The target is a BolA family transcriptional regulator from Pseudomonadota, possibly just one domain of it: MIDPEQIKGWIAESLACDHVQVDGDGHHFEAVIVSPAFRGKSRVQQHQLVYAALGERMRADIHALSMKTFTPEDWQQAGRG

The starting binder is an antibody Fv with a heavy and a light chain: VH: QVQLTESGPGLVAPSQSLSITCTVSGFSLSKYHMHWVRQPPGKGLEWLVVISKKGNPYYNSALKSRLSISKDNSKSQVFLKMNSLQTDDTAMYYCARLSLSSYWGQGTTLTVSS VL: DIELTQSPATLSVTPGDSVSLSCRASQSVGIQLHWYQQKSHESPRLLIKYSDWSSSGIPSRFSGSGSGTDFTLSINSVETEDFGMYFCQQSSYTRWTFGGGTKLEIK

Here is the predicted structure of the unmutated complex.
């Protein structure tokens, strides 16, 4: 069973992030990821960067990961800078 | 799994104080903010207070003078006190963990009546 | 404090109808607006967070939209289990607020 803090750490190891928040119950996880690496990328491409950062850790145990991705600029405009 | 359970006195006379306890399991209180929300019968939800994971409280401005929140991380308990109860404080009182995922207790009913 | 005004107060529909519920904030909350469902004798259930992000396990007929001050929860083809109360909630400011609610009831 995977702790949300483990997922946060794995993302932050491989992807430069201004902010990462992960929540879940050990089976279903939800994340907010803010990264300058998302600039100029589509939502699909941004999600793919997060999946790549998780790598082999995205086995069956993490397949239930829902995410919302932001550039730092979009995050400030979301009202929670 | 995440569970939250409220316990309180049920019936209280006006002018007295409420003390209710939220007992949690499946997570650490040091990692999550905790909220209290109430709902008078047949009415909407009213946010009361949050205690941050570090223990800092932030209160509903209209009720701040009557509310107090604290917690004991080692006992997995969050405590809500409300002073000077009136009949319009009659409500269901919920504790909740409200992050990207939402977990609520079943609520405990408080009736303020003579 | 930020006031959230929900309209209509009551919405009477037949199963199969599509509906939209409105939430208006007294000042901008960005996308920090969330939607809860509450059925009779149950605790609230988070449906939509950050305006348009469906919570885990929520049926696809529920969707959200909006930013700033005007927000909409849409239910495409209402089902009988959808009847109940719907509340919006903002988290843009430290002191959170809920809207007054919309009751979705069978016509």
């Amino acid at each position: 069973m995977i702790d949300p803090e483990q997922i946060k750490g794995w993302i932050a190891e491989s992807l430069a992030c201004d902010h990462v928040q992960v929540d879940g119950d050990g089976h279903h996880f939800e994340a907010v990821i803010v990264s300058p690496a998302f600039r100029g990328k589509s939502r699909v491409q941004q999600h793919q960067l997060v999946y790549a950062a998780l790598g082999e850790r995205m086995r069956a145990d993490i397949h239930a990961l829902s995410m919302k991705t932001f550039t730092p600029e979009d995050w400030q405009q979301a009202g929670r800078g | 799994q995440v569970q939250l359970t409220e316990s309180g006195p049920g019936l209280v006379a006006p002018s007295q104080s409420l003390s209710i306890t939220c007992t949690v399991s499946g997570f650490s209180l040091s990692k999550y903010h905790m909220h209290w929300v109430r709902q008078p019968p047949g009415k909407g939800l009213e946010w009361l207070v949050v205690i941050s994971k570090k223990g800092n409280p932030y209160y509903n401005s209209a009720l701040k003078s009557r509310l107090s929140i604290s917690k004991d991380n080692s006992k997995s308990q969050v405590f809500l006190k409300m002073n000077s109860l009136q009949t319009d404080d009659t409500a269901m009182y919920y504790c909740a963990r409200l992050s990207l995922s939402s977990y609520w207790g079943q609520g405990t009913t408080l009736t303020v009546s003579s | 404090d930020i006031e959230l005004t929900q309209s209509p107060a009551t919405l009477s529909v037949t199963p199969g109808d599509s509906v939209s519920l409105s939430c208006r904030a007294s000042q901008s909350v960005g996308i920090q607006l969330h939607w809860y469902q509450q059925k009779s004798h149950e605790s609230p259930r988070l449906l939509i967070k950050y305006s348009d992000w469906s919570s885990s396990g929520i049926p696809s007929r529920f969707s959200g939209s909006g930013s700033g001050t005007d927000f909409t929860l849409s239910i495409n083809s209402v089902e009988t289990e959808d009847f109940g109360m719907y509340f919006c909630q903002q988290s843009s400011y430290t002191r959170w607020t809920f809207g007054g609610g919309t009751k979705l009831e069978i016509k």

The site is mainly a patch of the target's β-strands, carrying Gln21, Asp23, Glu30 to Val32, Ser66 to Lys68 and Phe70, with helical Trp75 and a loop holding Arg80 alongside. The heavy chain starts out around Asp23, while the light chain reaches from Glu30 across to the target's tail. Numbering runs sequentially along each chain and follows no antibody scheme.

All structures and binding outcomes here are computed, not measured. Each round makes one or more replacements in the best design so far, the parent, and is compared with it.

## Round 1: heavy 32, 99 and 100

Basically, heavy Y32H + S99K + L100Q pushes predicted binding far downward. In the parent, heavy Tyr32 hydrogen-bonds to the target's Asp23, and heavy Ser99 to Gln21 and Asp23. Heavy Leu100, in CDR-H3, lies against Gln21, Asp23, Glu30, Ala31 and Val32, with its backbone bonding to Asp23.

The variant has no reliable modelled pose, so its contacts are unknown. Polar glutamine may suit the leucine's partly hydrophobic seat poorly, but any of the three replacements could be responsible. The starting design remains the parent.

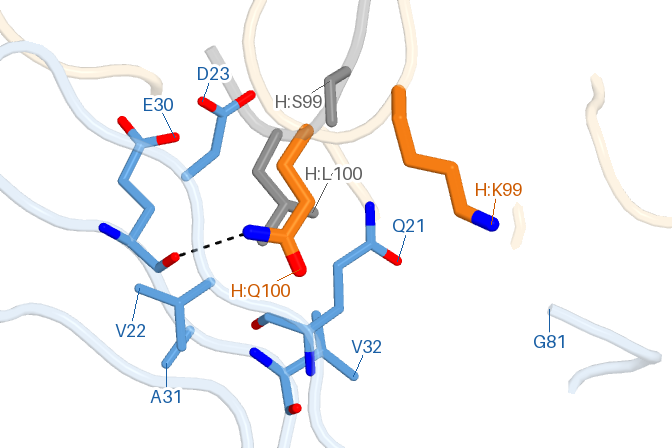
Heavy L100Q and S99K near the target's Gln21, Asp23, Glu30 and Val32, with old side chains gray, new ones orange and target residues blue. Each close-up shows one of several predicted models, with close polar atoms joined by dashes; the discussion ignores those that don't recur across predictions.

## Round 2: light 50

After light Y50N, the binder is predicted to hold the target more loosely than the parent does. Light Tyr50, in CDR-L2, rests against the target's Lys68 and Trp75. An aromatic ring offers a broad face to both a lysine's aliphatic stem and an indole, and the much smaller asparagine probably cannot cover them. That is an inference, since the variant cannot be placed with confidence. Tyr50 stays.

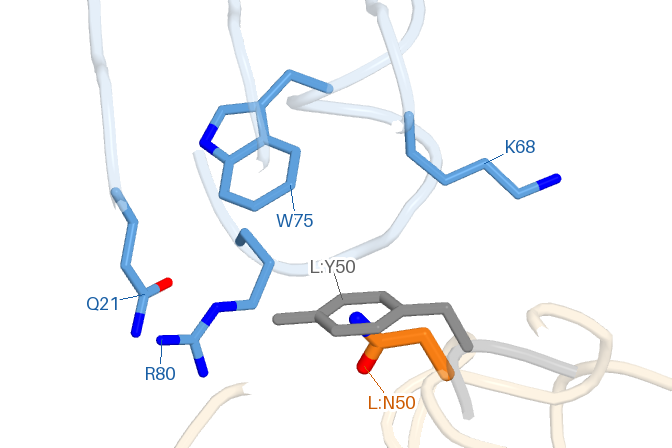
Light Y50N with the target's Gln21, Lys68, Trp75 and Arg80.

## Round 3: light 31, 32 and 53

Light I31V + Q32W + W53T leaves the predicted hold on the target much looser. In the parent's CDR-L1, Ile31 touches the target's Phe70 and Gln32 touches Arg80. Light Trp53, in CDR-L2, spreads across Glu30 to Val32 and Ser66 to Lys68, and hydrogen-bonds to Ser66.

Threonine is far too small to span both stretches, which makes it a suspect. However, no dependable pose emerges and the CDR-L1 replacements may also contribute. None is kept.

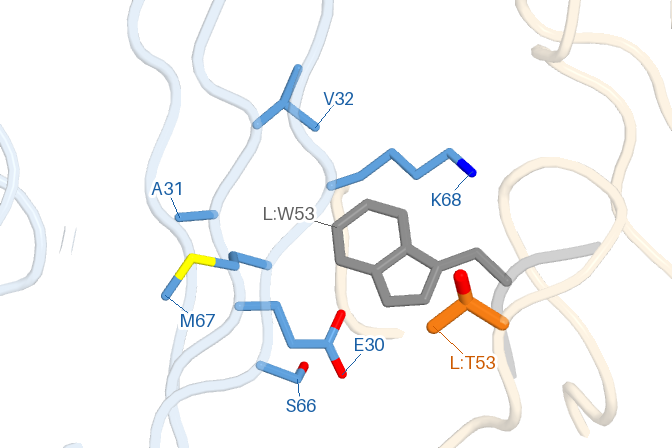
Light W53T over the target's Glu30 to Val32 and Ser66 to Lys68.

## Round 4: heavy 99

Heavy S99F, in CDR-H3, has a roughly neutral influence on predicted binding. The serine's hydrogen bonds to the target's Gln21 and Asp23 give way to ring packing against the same residues. Heavy Leu100 also loses its backbone bond to Asp23, and light Trp53 its contact with Ala31. The added packing may offset these losses, so the hydroxyl does not look essential. With no gain, the parent keeps Ser99.

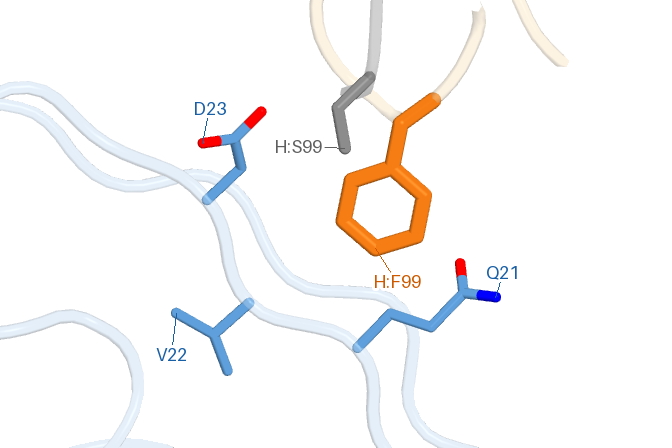
Heavy S99F beside the target's Gln21, Val22 and Asp23.

## Round 5: heavy 30, light 32 and 53

My comment on heavy S30T + light Q32F + light W53M: it seems to hurt predicted binding badly. Heavy Ser30 has no lasting target contact, light Gln32 meets Arg80, and light Trp53 covers the strands. Methionine is hydrophobic, but lacks the indole's flat face and hydrogen-bond donor.

The new pose is too uncertain to read. As in round 3, losing Trp53 comes together with a large aromatic at light 32, so the two explanations cannot be separated. The parent stands.

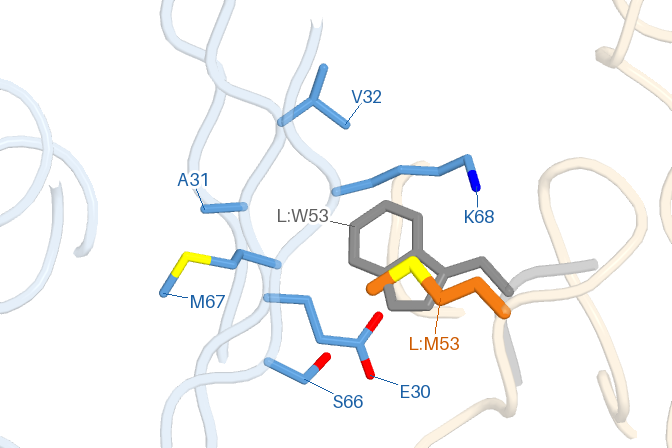
Light W53M with the target's Glu30 to Val32 and Ser66 to Lys68.

## Round 6: heavy 52

Basically, heavy S52T moves predicted binding nowhere. Neither serine nor threonine at this CDR-H2 position makes steady contact with the target, so the extra methyl group presumably has nothing to engage. It is not carried forward.

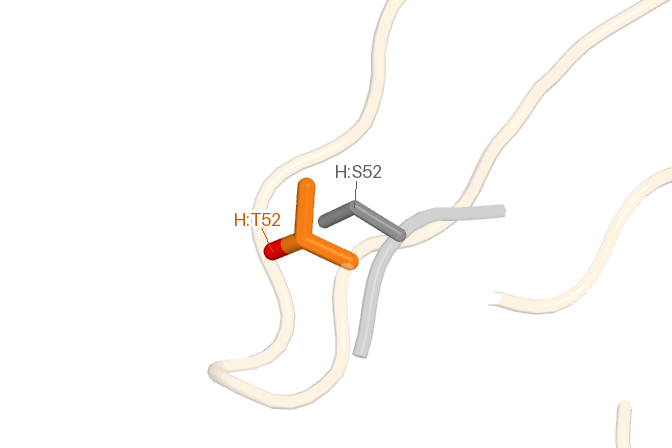
Heavy S52T, with no target residue close enough to draw.

## Round 7: light 32

After light Q32H, the binder is predicted to hold the target far more tightly than the parent does. Where glutamine leaned on the target's Arg80, histidine packs against Trp75 and hydrogen-bonds to its backbone. Neighbouring light Ile31 now reaches Trp75 too. Heavy Ser101 loses its backbone bond to Asp23, and light Trp53 its contact with Ala31.

This single replacement earns the credit. The likely reason is that a compact, polar ring can both pack and hydrogen-bond at the target's helix, a firmer anchor than a flexible loop arginine. This design becomes the parent.

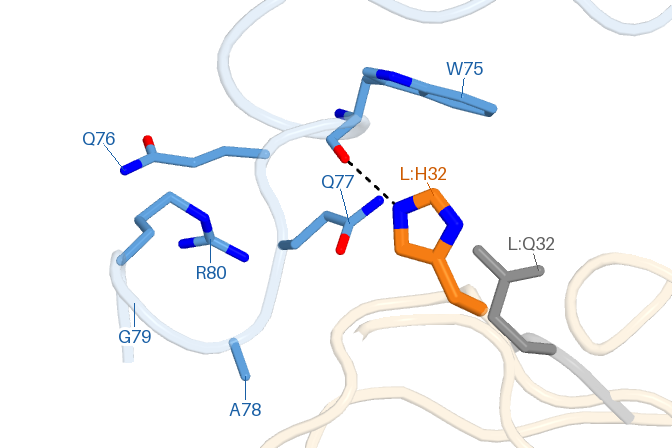
Light Q32H next to the target segment from Trp75 to Arg80.

## Round 8: heavy 31

Heavy K31R leaves the predicted hold about as it was. Lysine at this CDR-H1 position already forms a salt bridge with the target's Asp3. Arginine preserves it and adds packing on Glu5, while heavy Lys53 ends up near the like-charged target Lys8. These small effects may cancel, or simply count for little. Lys31 stays.

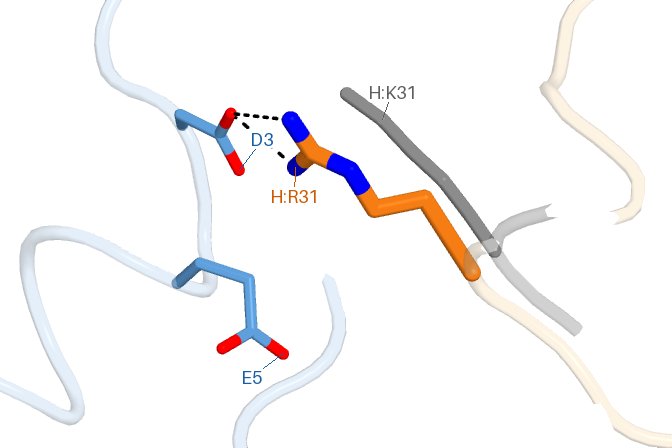
Heavy K31R with the target's Asp3 and Glu5.

## Round 9: heavy 32, light 31 and 92

Heavy Y32T + light I31L + light S92Q has little net influence on predicted binding. Heavy Tyr32 only grazes the target's Asp23 and Gly24 in this parent, and threonine makes no steady contact. Light Leu31 keeps Phe70 but loses Trp75, while light Tyr50 picks up Phe70.

In CDR-L3, light Ser92 bonds to the backbone of Ala78, whereas the longer glutamine bonds to the backbone of Gln76 and packs on Gln77. This looks like an exchange of comparable contacts, although individual effects could be masking each other. The parent is unchanged.

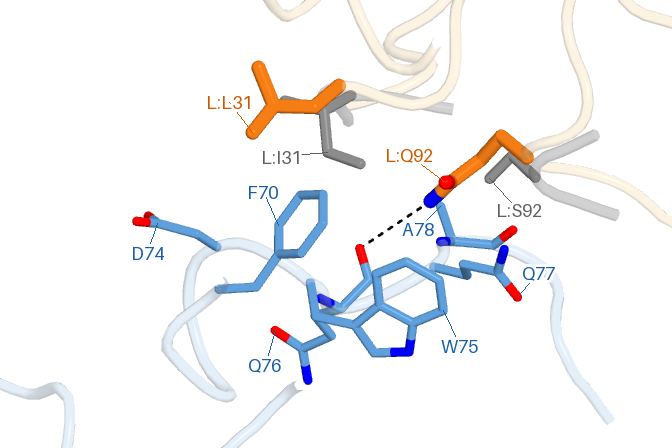
Light S92Q and I31L near the target's Phe70 and Asp74 to Ala78.

## Round 10: heavy 100, light 53 and 91

My comment on heavy L100T + light W53L + light S91L: it seems to hurt predicted binding severely. Heavy Leu100 and light Trp53 both cover the target's Glu30 and Val32, and both get smaller. Light Ser91, which has no steady target contact, gets larger.

Stripping the cover from that shared patch is a plausible cause, but without a trustworthy pose or single replacements it remains a guess. All three are dropped.

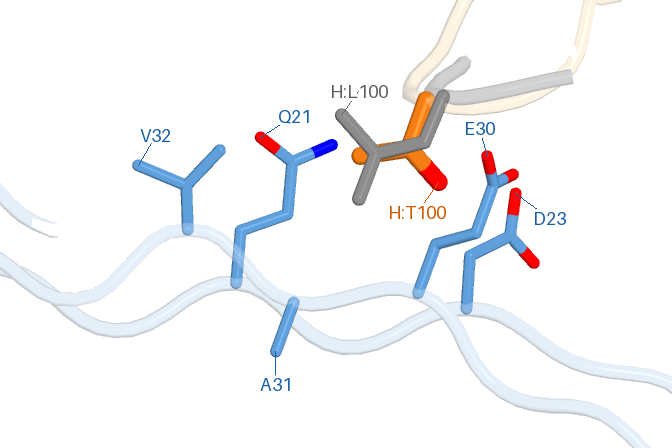
Heavy L100T, with the variant laid onto the earlier design's pose, near the target's Gln21, Asp23 and Glu30 to Val32.

## Round 11: heavy 97

Basically, heavy R97N pushes predicted binding downward. Neither residue holds a steady target contact in this comparison, so direct contacts do not explain the drop. Nearby, heavy Ser99 loses its hydrogen bond to Gln21, while light Trp53 regains Ala31.

Arg97 does pair with the target's Asp23 in the starting design. It may supply useful positive charge near that acid, or help shape CDR-H3. It stays.

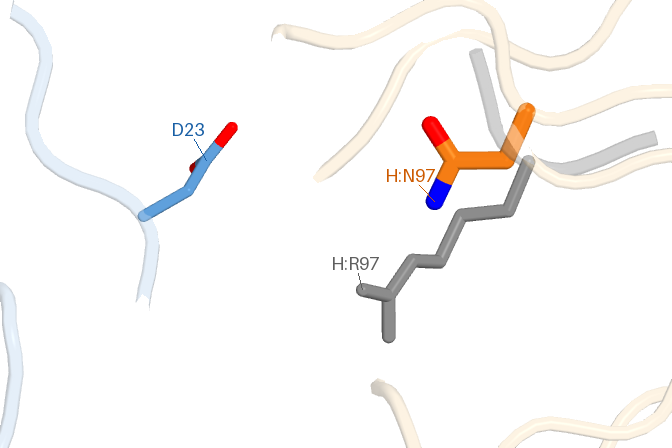
Heavy R97N and the target's Asp23.

## Round 12: heavy 99, light 29 and 91

After heavy S99P + light V29A + light S91T, the binder is expected to hold the target much more loosely than the parent does. Proline gives up Ser99's hydrogen bonds and merely brushes the target's Gln21, and heavy Leu100 loses its backbone bond to Asp23. Light 29 loses a faint touch on Ala78, and light 91 stays out of steady contact. New contacts with Asp23 from heavy Arg97 and Ser101 do not make up the difference.

Phenylalanine was tolerated at heavy 99, so the missing hydroxyl is an insufficient explanation. Proline offers little packing here and may distort the loop, though the light replacements could matter too. Nothing is kept.

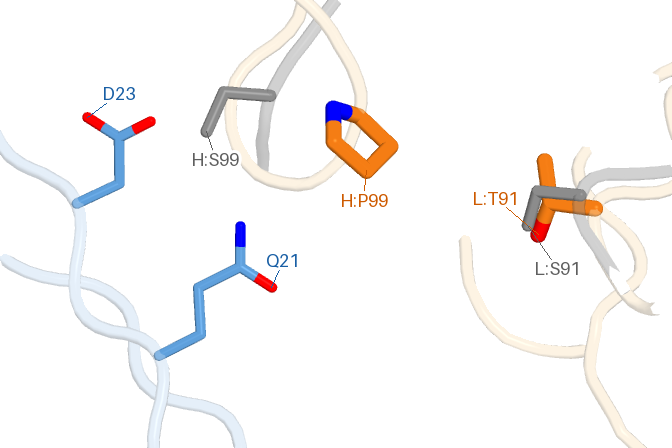
Heavy S99P and light S91T, with the target's Gln21 and Asp23.

## Round 13: light 52

Light D52K leaves the predicted hold far looser. Light Asp52, in CDR-L2, forms a salt bridge with the target's Lys68. Reversing its charge removes that partner and would put two positive groups together. The variant yields no convincing pose, but lost attraction plus repulsion is the natural reading. Asp52 stays.

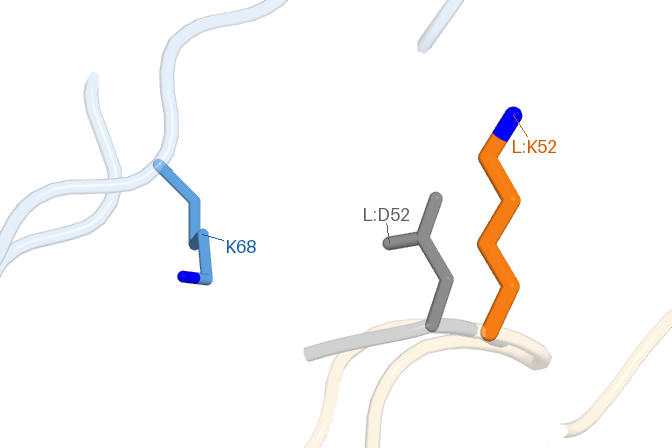
Light D52K and the target's Lys68.

## Round 14: heavy 101, light 31 and 49

Heavy S101R + light I31E + light K49R favors predicted binding to the target. Heavy Ser101 offers only a hydrogen bond to the target's Glu30. Arginine lies along Asp23, Gly24, Asp25 and Glu30, forms salt bridges with Asp25 and Glu30, and bonds to the backbone of His28. Its own backbone bonds to Asp23.

Light Glu31 gives up Trp75, keeps Phe70 and gains a salt bridge with Lys68. In the framework, light Arg49 scarcely reaches Glu30, losing the lysine's salt bridge. Elsewhere, heavy Arg97 pairs with Asp23, and light Tyr50 gains packing and a backbone hydrogen bond with Lys68.

Better charge matching on both sides of the site is a reasonable explanation, but the credit belongs to the set. All three enter the new parent.

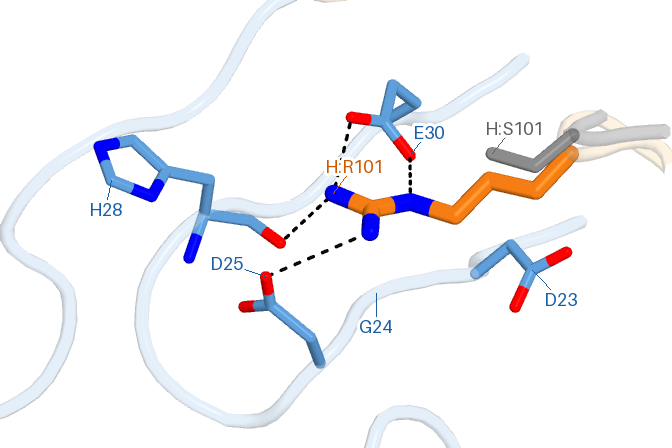
Heavy S101R among the target's Asp23, Gly24, Asp25, His28 and Glu30.

## Round 15: heavy 101, light 49 and 56

My comment on heavy R101Y + light R49K + light S56N: it seems not to matter for predicted binding. Tyrosine keeps the arginine's packing and its bonds to the target's Asp23 and His28, but forms no salt bridges. Light Lys49 restores its bridge to Glu30. Light Asn56, replacing a serine that hardly meets Glu30, packs on His28 and bonds to Glu30 through its backbone. Light His32 gains Ala78 but loses its hydrogen bond to Trp75.

Heavy 101 apparently can do without a charge when the side chain is large and other residues attend to Glu30. The parent is retained.

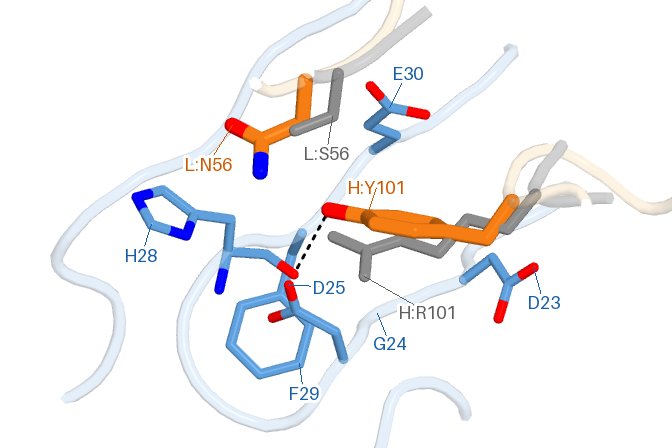
Heavy R101Y and light S56N near the target's Asp23 to Asp25 and His28 to Glu30.

## What the target wants

The best design comes from round 14 and carries heavy S101R with light I31E + Q32H + K49R: VH: QVQLTESGPGLVAPSQSLSITCTVSGFSLSKYHMHWVRQPPGKGLEWLVVISKKGNPYYNSALKSRLSISKDNSKSQVFLKMNSLQTDDTAMYYCARLSLRSYWGQGTTLTVSS VL: DIELTQSPATLSVTPGDSVSLSCRASQSVGEHLHWYQQKSHESPRLLIRYSDWSSSGIPSRFSGSGSGTDFTLSINSVETEDFGMYFCQQSSYTRWTFGGGTKLEIK

It is predicted to bind far better than the start, and its interface is modelled with confidence.

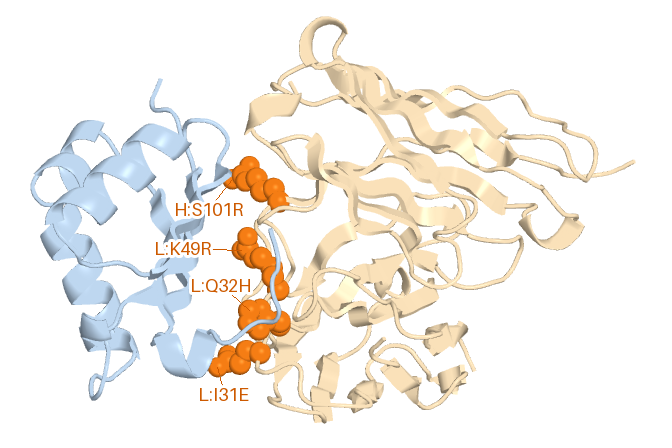
The whole final complex, with the target pale blue, the binder pale orange and side chains that differ from the start as orange spheres.

The predictions favor broad nonpolar cover on the target's strands. Heavy Leu100 and light Trp53 share the area around Val32, and light Tyr50 reaches Val32, Lys68, Phe70 and Trp75. Shrinking Tyr50 hurts predicted binding by itself, while the case for the other two rests on combined replacements. At Trp75, the clearest single gain comes from light His32, a small ring that can also hydrogen-bond.

They also favor matched charges on either side. The target's Asp23, Asp25 and Glu30 are met by heavy Arg97 and a large residue at heavy 101, either arginine or, with supporting light replacements, tyrosine. The target's Lys68 is met by light Glu31 and Asp52, the latter also pairing with Arg43 in the final model.

Heavy 31 and 52 tolerate the conservative replacements tried, and heavy 99 accepts serine or phenylalanine. The predictions argue against a positive charge at light 52, asparagine at heavy 97 and smaller side chains over the strands. Less certainly, they also caution against proline at heavy 99 and bulky aromatics at light 32.